The surface this nanobody covers has three parts: a strand edge with both charged and greasy residues, a proline-rich loop with a hydrophobic patch, and a helix lined with acids. The target is the elongation factor G-binding protein C-terminal treble-clef zinc-finger domain-containing protein from Micrococcales; the sequence shown may be one domain of it. Nothing here was measured: the structures are modelled, and every effect on binding comes from a computed interface score.

Target sequence: MQPLSEKTIRSAFVNASRSETKKLTLPENFATLDWENLEYLGWRDPKMPQRGYLVHSNAAGQTRALLLRSADGTRKRSSLAMCDMCRDVNIPCYVGVFSTRRAGQPGRDGDTLGTMICSNFECSTNVRIPPPKNAIYPDPMVVVAERIELLDERVNSFIGRV

Starting nanobody: QVQLQESGGGLVQAGGSLKLSCTASGLIFEHYIFGWFRQIARKKREFVASIFRSGRITNYLDSVKGRFIISRDDAKNTLYLQMNSLKPEDTAVYYCAAVFYVNRDDNGDDDFYWGQGTQVTVSS

This is the structural model for those sequences.
Amino acid sequence: MQPLSEKTIRSAFVNASRSETKKLTLPENFATLDWENLEYLGWRDPKMPQRGYLVHSNAAGQTRALLLRSADGTRKRSSLAMCDMCRDVNIPCYVGVFSTRRAGQPGRDGDTLGTMICSNFECSTNVRIPPPKNAIYPDPMVVVAERIELLDERVNSFIGRV
Amino acid sequence: QVQLQESGGGLVQAGGSLKLSCTASGLIFEHYIFGWFRQIARKKREFVASIFRSGRITNYLDSVKGRFIISRDDAKNTLYLQMNSLKPEDTAVYYCAAVFYVNRDDNGDDDFYWGQGTQVTVSS
Repeated sequence: MQPLSEKTIRSAFVNASRSETKKLTLPENFATLDWENLEYLGWRDPKMPQRGYLVHSNAAGQTRALLLRSADGTRKRSSLAMCDMCRDVNIPCYVGVFSTRRAGQPGRDGDTLGTMICSNFECSTNVRIPPPKNAIYPDPMVVVAERIELLDERVNSFIGRV
Repeated sequence: QVQLQESGGGLVQAGGSLKLSCTASGLIFEHYIFGWFRQIARKKREFVASIFRSGRITNYLDSVKGRFIISRDDAKNTLYLQMNSLKPEDTAVYYCAAVFYVNRDDNGDDDFYWGQGTQVTVSS
């Protein structure tokens, strides 16, 4: 995705108050992000680790951001857990359970959506790891290309339902 | 329990057409990459065609390109192989196969789910 400024990020939230966006702490590595290899930017707030943020720019150039809340407690590892965004189940991974308030009046009424996302928002890294060759896909980089496309589509679709 | 069931095989004259179907149960169809394989007696199972999860990416064995068309209908949990311009060399048992994801530490055909096969016989 294209690089985003702090100002653009804070103004892109569809489900957060001005107070929440003002208190947002950027990721510690913000200055060194590899934007070209991100389908979305996601991070946990360094000061409020139960808060997560997800920022996506769609093909129309619209940037939208979500405030996420993680479930109580620490991350859980499960070999059966699957991220709803990248769908990588080949390894035991830490998947976080997140909820987000809906945008607009439904969210003010308390409506939420739940999702499972890689606990450290590493989906863009995971989809780029090529699988071993096999008879169905002799070029593993075609699988990587499809995973990247599907990750972008799934993140866009999830934000659209908020 | 994942199950794949092929149908649509039979006897056809050279130059004819058949359409194979594979219905899947016990899986979330849209999460899988699917393929067709064929086996001629006493030979290794041979890749024929594959279709990726989006339905937009397909691969074909060179000898069937332009004659065979793989497709998927995710709403019906069904994979298809349209076989046109059939030749006696296409005579084989045809299998459908499904793979969910091949992890970075694991690979090969052992991760595939396989159907039982359907016979296609092309007479000259």

Numbering runs sequentially along each chain. On the target, the strand edge includes M82, R87, D88 and V89, the loop runs through I136 and Y137, and the helix presents E146, E149 and E153, with R147 among them. In the starting model, the binder's CDR2 faced the helix, CDR3 reached the strand and loop, and framework residues F37 and F47 sat against A135 and I136. Each variant below was built on the reference, meaning the best design so far, and compared with it.

## S54T with F112A

In the starting nanobody, S54 (CDR2) made a backbone hydrogen bond to the target's E146, and F112 (CDR3) lay against N134 and I136. Assuming the binder acquired S54T and F112A, the complex was predicted to be less stable. The reference stayed as it was. The variant's modelled pose was too uncertain to read contacts from. Alanine offers much less surface than phenylalanine, which may have mattered, but the two mutations can't be separated.

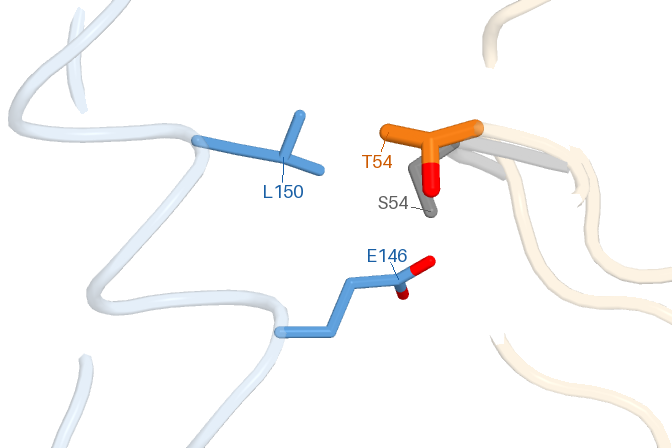
S54T in orange over the old serine in gray, laid onto the earlier design's pose, with the target's E146 and L150 in blue. Only one of the repeated predictions is pictured each time, with dashes for its possible hydrogen bonds; the text goes by what most predictions agree on, which may be fewer bonds.

## S54N with F100L

The same serine was changed again, this time together with F100 (CDR3), which nestled against the target's M82 and V89. On this prediction, S54N and F100L would make binding weaker, so neither was kept. Again the pose wasn't reliable enough to list new contacts. Leucine is greasy but not aromatic, so a poorer fit against M82 and V89 is possible, though unproven.

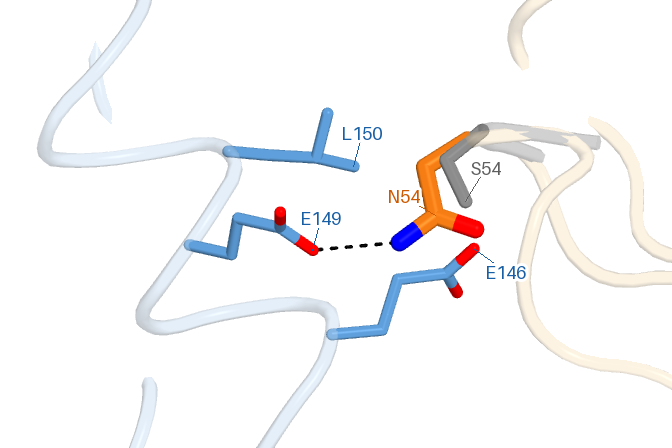
S54N, with the target's E146, E149 and L150.

## I33T with Y101F

I33 (CDR1) sat on the target's I136 and Y137, while Y101 (CDR3) leaned on R147. Carrying I33T and Y101F, the binder was predicted to bind the target far less readily, and the reference was unchanged. With no dependable pose, the contacts can't say which mutation did the harm.

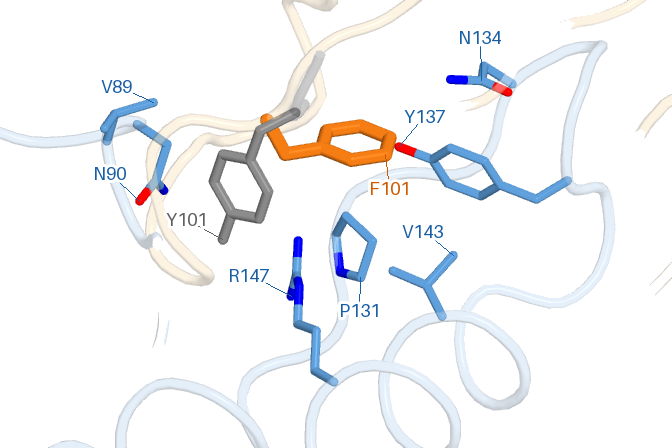
Y101F laid onto the earlier design's pose, with the target's V89, N90, P131, N134, Y137, V143 and R147.

## I57R, Y101F and F112I

Y101F came back with two new partners. In the reference, I57 (CDR2) touched the target's V142, Y101 touched R147, and F112 covered N134 and I136. Assuming the binder acquired all three mutations, the complex was predicted to be more stable, and this variant became the new reference.

R57 now formed a salt bridge with E149 and lay along A145 and E146. F101 settled among D88, P131, Y137 and V143, and I112 kept its predecessor's neighbors. The binder's E30 also gained a salt bridge with R87. A positive charge facing an acidic helix is a likely contributor, but the three mutations arrived together.

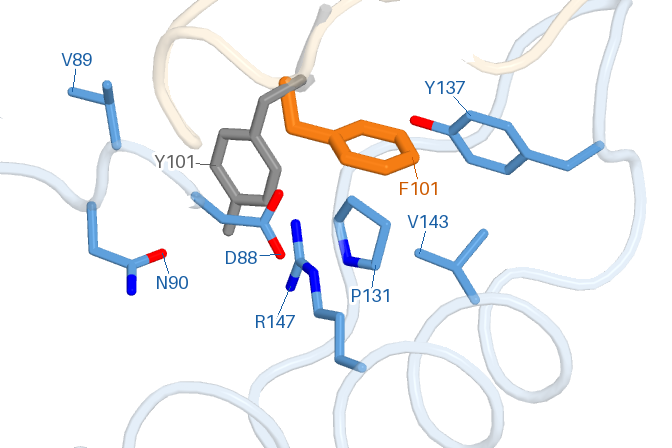
Y101F, with the target's D88, V89, N90, P131, Y137, V143 and R147.

## S50Y with R56H

S50 (CDR2) used its side chain to hydrogen-bond to the backbone of the target's I136, and R56 (CDR2) held salt bridges with E149 and E153. On this prediction, S50Y and R56H would make binding much weaker; both were dropped. Y50 still rested on I136 but lost the hydrogen bond, and H56 had no steady partner. R57 picked up E146, while the E30 salt bridge with R87 disappeared. The lost arginine charge opposite two acids probably hurt.

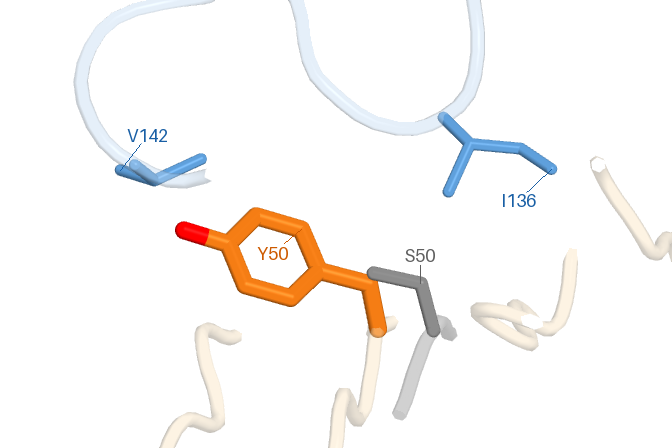
S50Y, with the target's I136 and V142.

## R53P with D106S

R53 (CDR2) had salt bridges with the target's D88 and E146 and a backbone hydrogen bond to E146, but it also sat near the like-charged R147. D106 (CDR3) only grazed P132. With R53P and D106S in place, the binder was predicted to bind the target far more readily, and both mutations were carried forward.

P53 kept only its contact with E146, and S106 grazed P132 much as before. Nearby, S54 gained a second hydrogen bond to E146, and R57 gained a salt bridge with it. Relief from the repulsion by R147 may have helped, but the contacts don't fully explain so large a gain.

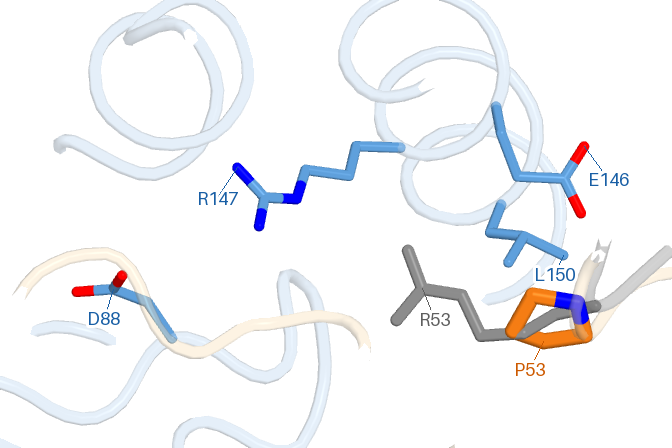
R53P, with the target's D88, E146, R147 and L150.

## H31E with F101E

H31 (CDR1) lay against the target's M82 and hydrogen-bonded to R87. F101 was tucked among V143, E146, R147 and L150. Assuming the binder acquired H31E and F101E, the complex was predicted to be less stable, so the reference stood. E31 made only slight contact with M82 and R87, E101 kept just R147, and the E30 salt bridge with R87 was lost. Putting a charged side chain where a greasy one had met V143 and L150 is a plausible cause.

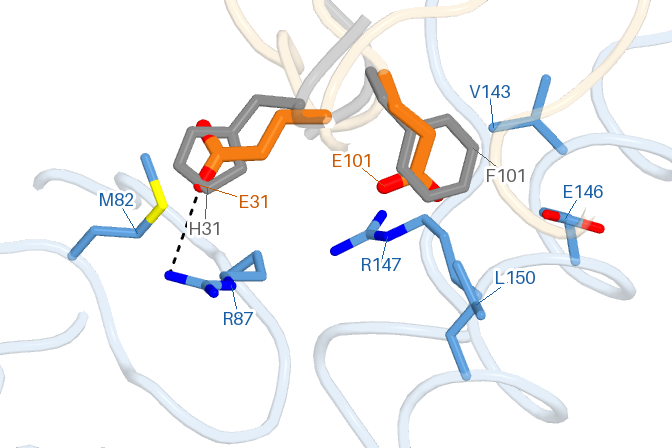
F101E and H31E, with the target's M82, R87, V143, E146, R147 and L150.

## H31F, N59I and A97F

H31 had the contacts just described, N59 (CDR2) sat on the target's P138, and A97 (CDR3) was only just in reach of I136. On this prediction, the three mutations would make binding far weaker, and none was kept. F31 still covered M82 and R87, but I59 lost P138. F97 pressed on I136, while I33 and F47 lost their contacts with that residue and F37 lost A135. The bulk of F97 may have crowded its neighbors.

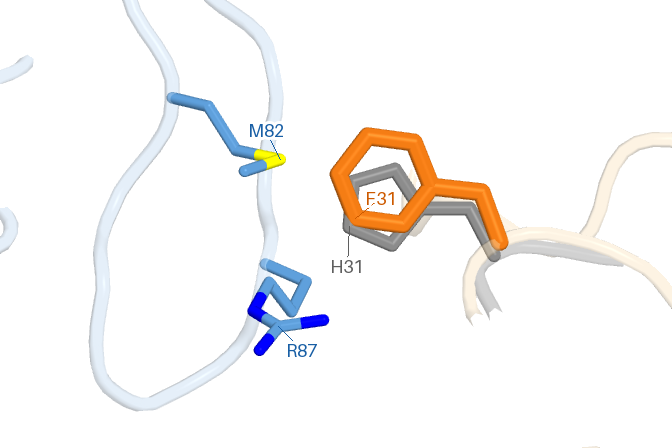
H31F, with the target's M82 and R87.

## R56H with F100W

In the reference, R56 held a salt bridge with the target's E153, and F100 sat on M82. Carrying R56H and F100W, the binder was predicted to bind the target less readily, and it was set aside. H56 made a hydrogen bond to E149 in place of the salt bridge, and W100 found no steady contact. Tryptophan's extra size may not have suited the spot.

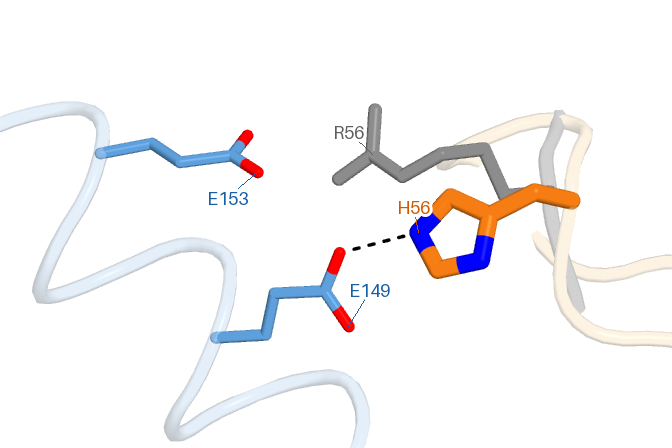
R56H, with the target's E149 and E153.

## F101M with R104Y

F101 lay among the target's V143, E146, R147 and L150, while R104 (CDR3) formed a salt bridge with D88 and covered I129. Assuming the binder acquired F101M and R104Y, the complex was predicted to be about as stable as before, and the reference was retained. M101 kept E146 and R147, and Y104 moved onto I91. The salt bridge was gone, and the contacts don't show what made up for it.

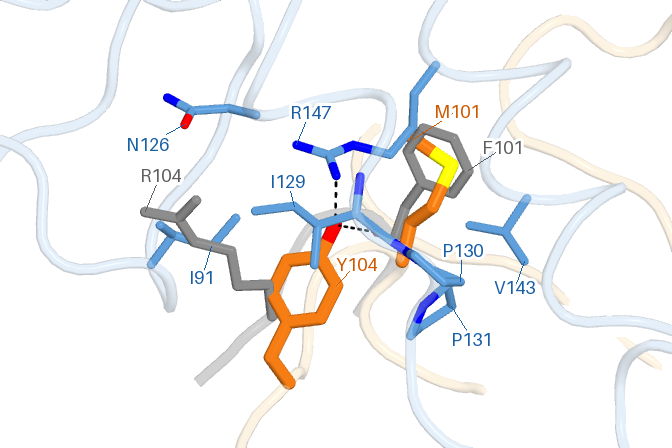
R104Y and F101M, with the target's I91, N126, I129, P130, P131, V143 and R147.

## F52W with I112S

F52 (CDR2) rested on the target's Y137, V142, V143 and E146, and I112 on N134. On this prediction, F52W and I112S would make binding much weaker; neither was adopted. W52 kept all four neighbors, but S112 hardly reached N134. The E30 salt bridge, P53's contact with E146 and S54's backbone hydrogen bond all vanished. Serine's small, polar side chain offers little greasy surface, one possible reason.

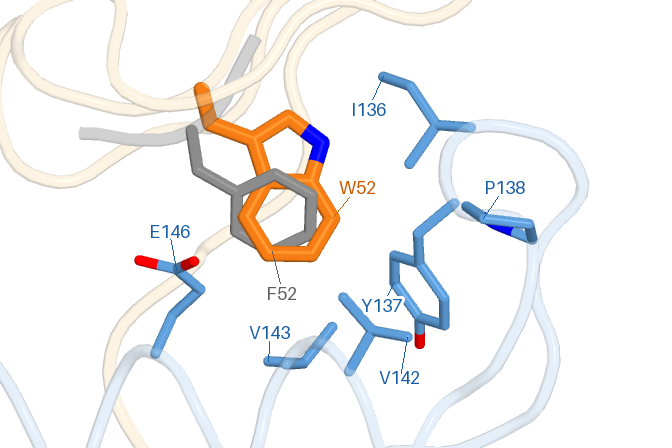
F52W, with the target's I136, Y137, P138, V142, V143 and E146.

## S54V, R104M and D110I

S54 made two hydrogen bonds to the target's E146, one of them from its backbone. R104 held its salt bridge with D88, and D110 (CDR3) brushed P132 and N134. With these three mutations, the binder was predicted to bind the target far less readily, so the reference remained. V54 turned to L150, M104 to P131 and V143, and I110 to P132. Greasy side chains had replaced polar or charged ones, at the cost of the bonds to E146 and D88.

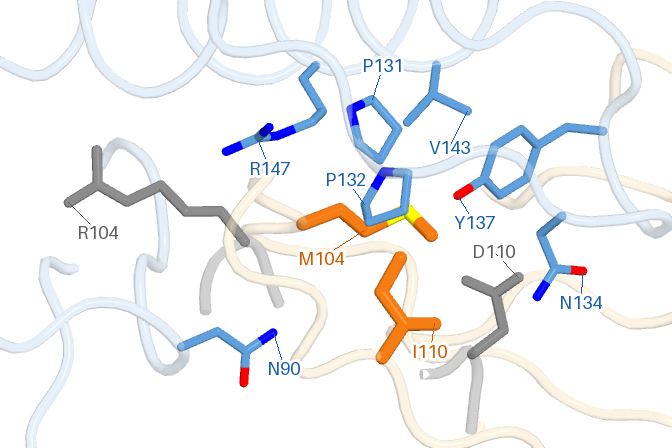
R104M and D110I, with the target's N90, P131, P132, N134, Y137, V143 and R147.

## F34M with S50I

F34 (CDR1) was at the edge of the target's I136, where S50 also made its side-chain hydrogen bond to the backbone. Assuming the binder acquired F34M and S50I, the complex was predicted to be far less stable, and both were rejected. I50 still touched I136, but isoleucine's side chain can't hydrogen-bond, which may be part of the cause. F47, F52 and N59 also lost contacts.

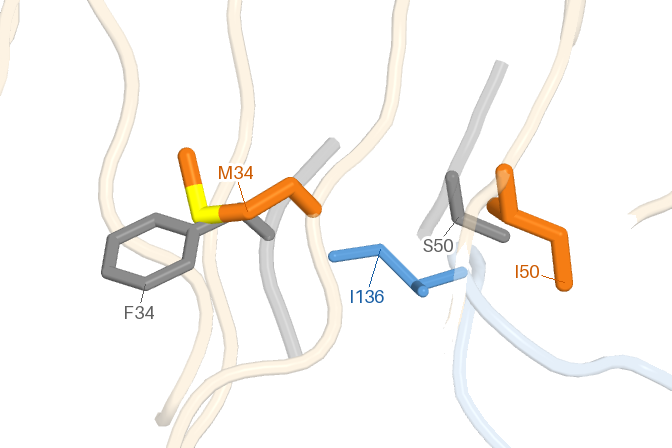
S50I and F34M, with the target's I136.

## S54R, R56N and N59Q

The reference had S54 bonded to the target's E146, R56 in a salt bridge with E153, and N59 against P138. On this prediction, the three mutations would make binding far weaker, and none carried over. Yet R54 formed salt bridges with E146, E149 and E153, and Q59 hydrogen-bonded to the backbone of D139. N56 hardly reached the helix, and E30 and H31 lost R87. The new contacts alone don't explain the result; those lost at R87 may have contributed.

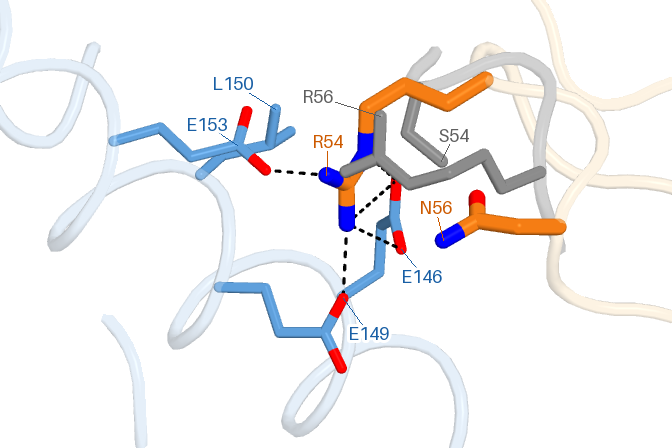
S54R and R56N, with the target's E146, E149, L150 and E153.

## F52E with R57L

F52 covered the target's Y137, V142, V143 and E146, while R57 held salt bridges with E146 and E149. Carrying F52E and R57L, the binder was predicted to bind the target far less readily, leaving the reference in place. The pose was too doubtful for a contact list, but adding an acid and removing a base opposite an acidic helix should be unfavorable.

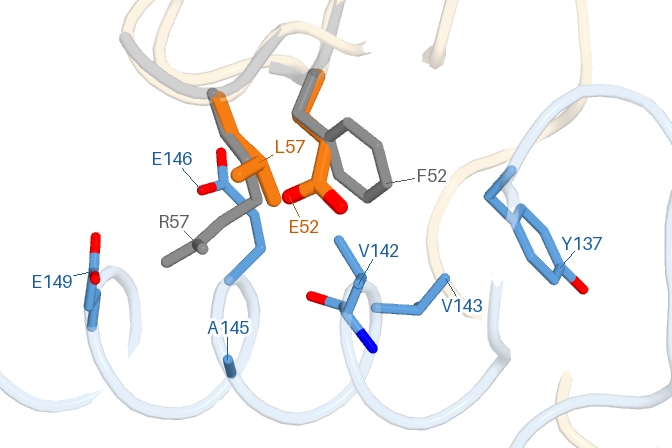
F52E and R57L laid onto the earlier design's pose, with the target's Y137, V142, V143, A145, E146 and E149.

## F52T with V102Y

F52 had the same four neighbors, and V102 (CDR3) lay against the target's R87. Assuming the binder acquired F52T and V102Y, the complex was predicted to be more stable, and this variant became the reference. T52 gave up most of the greasy contact but hydrogen-bonded to E146. Y102 covered R87 and R147 and hydrogen-bonded to R154, while H31 lost its bond to R87. Tyrosine's larger, aromatic side chain with a hydroxyl plausibly helped, though the shares can't be split.

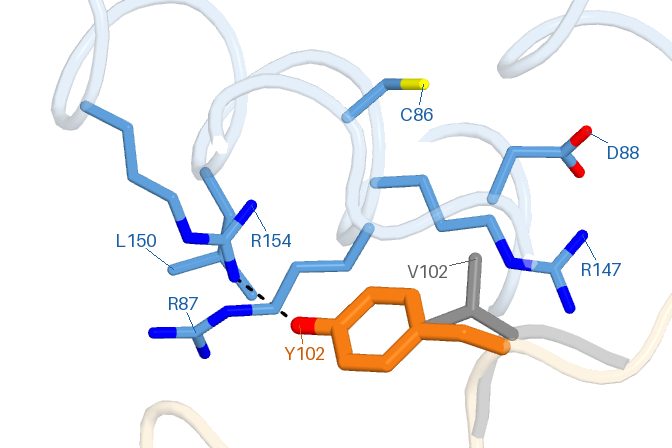
V102Y, with the target's C86, R87, D88, R147, L150 and R154.

## I33G with I51V

I33 sat on the target's I136 and Y137, and I51 (CDR2) had no steady contact. On this prediction, I33G and I51V would leave binding about the same, so the reference did not change. G33 hardly touched either residue, but V51 and F34 each made a backbone hydrogen bond to Y137. Those may have offset the lost greasy contact.

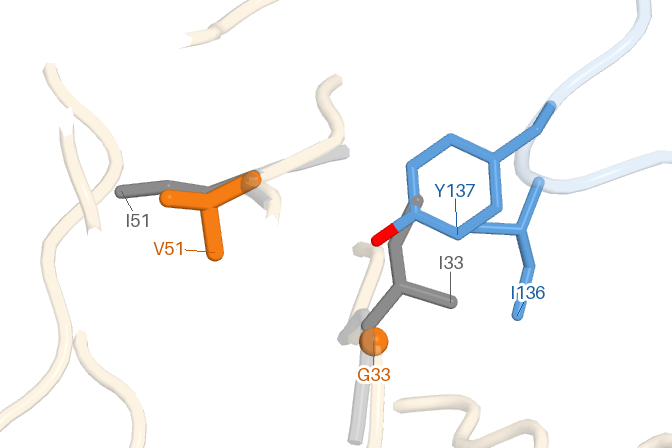
I33G and I51V, with the target's I136 and Y137.

## What this target wants from a binder

The best design overall was the F52T and V102Y variant, which also carried I57R, Y101F, F112I, R53P and D106S. It was predicted to bind far better than the starting nanobody.

Final design: QVQLQESGGGLVQAGGSLKLSCTASGLIFEHYIFGWFRQIARKKREFVASITPSGRRTNYLDSVKGRFIISRDDAKNTLYLQMNSLKPEDTAVYYCAAVFFYNRDSNGDDDIYWGQGTQVTVSS

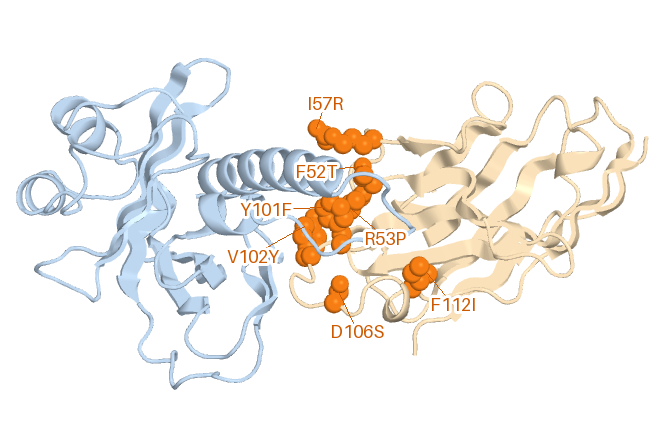
The whole final complex, with the target in pale blue, the binder in pale orange and the side chains that differ from the start as orange spheres.

The predictions favor positive charge in CDR2 facing the target's acids E146, E149 and E153. Arginine at 57 arrived with a gain and left with a large loss, and every replacement of R56 came with a loss. Next to them, S54 looks best left alone: threonine, asparagine, valine and arginine all appeared in weaker variants. Position 52 favored threonine over phenylalanine, while tryptophan and glutamate came with large losses. Proline at 53 came with a large gain, shared with D106S.

In CDR3, position 101 seems to want a greasy side chain: phenylalanine served well, methionine held level in its pair, and glutamate came with a loss. Tyrosine at 102 suits the arginines R87, R147 and R154. Isoleucine at 112 was favored over phenylalanine, while the smaller alanine and serine fared worse in their variants. F100 is best kept, since leucine and tryptophan both came with losses. R104's salt bridge with D88 looks useful but not essential.

Around the target's I136, the predictions favor keeping S50, and they give reason to avoid bulk at A97. Position 33 remains unsettled: threonine was in a much weaker variant, yet glycine was in one that held level. Most mutations were tested in company, so these preferences are leads to test one at a time.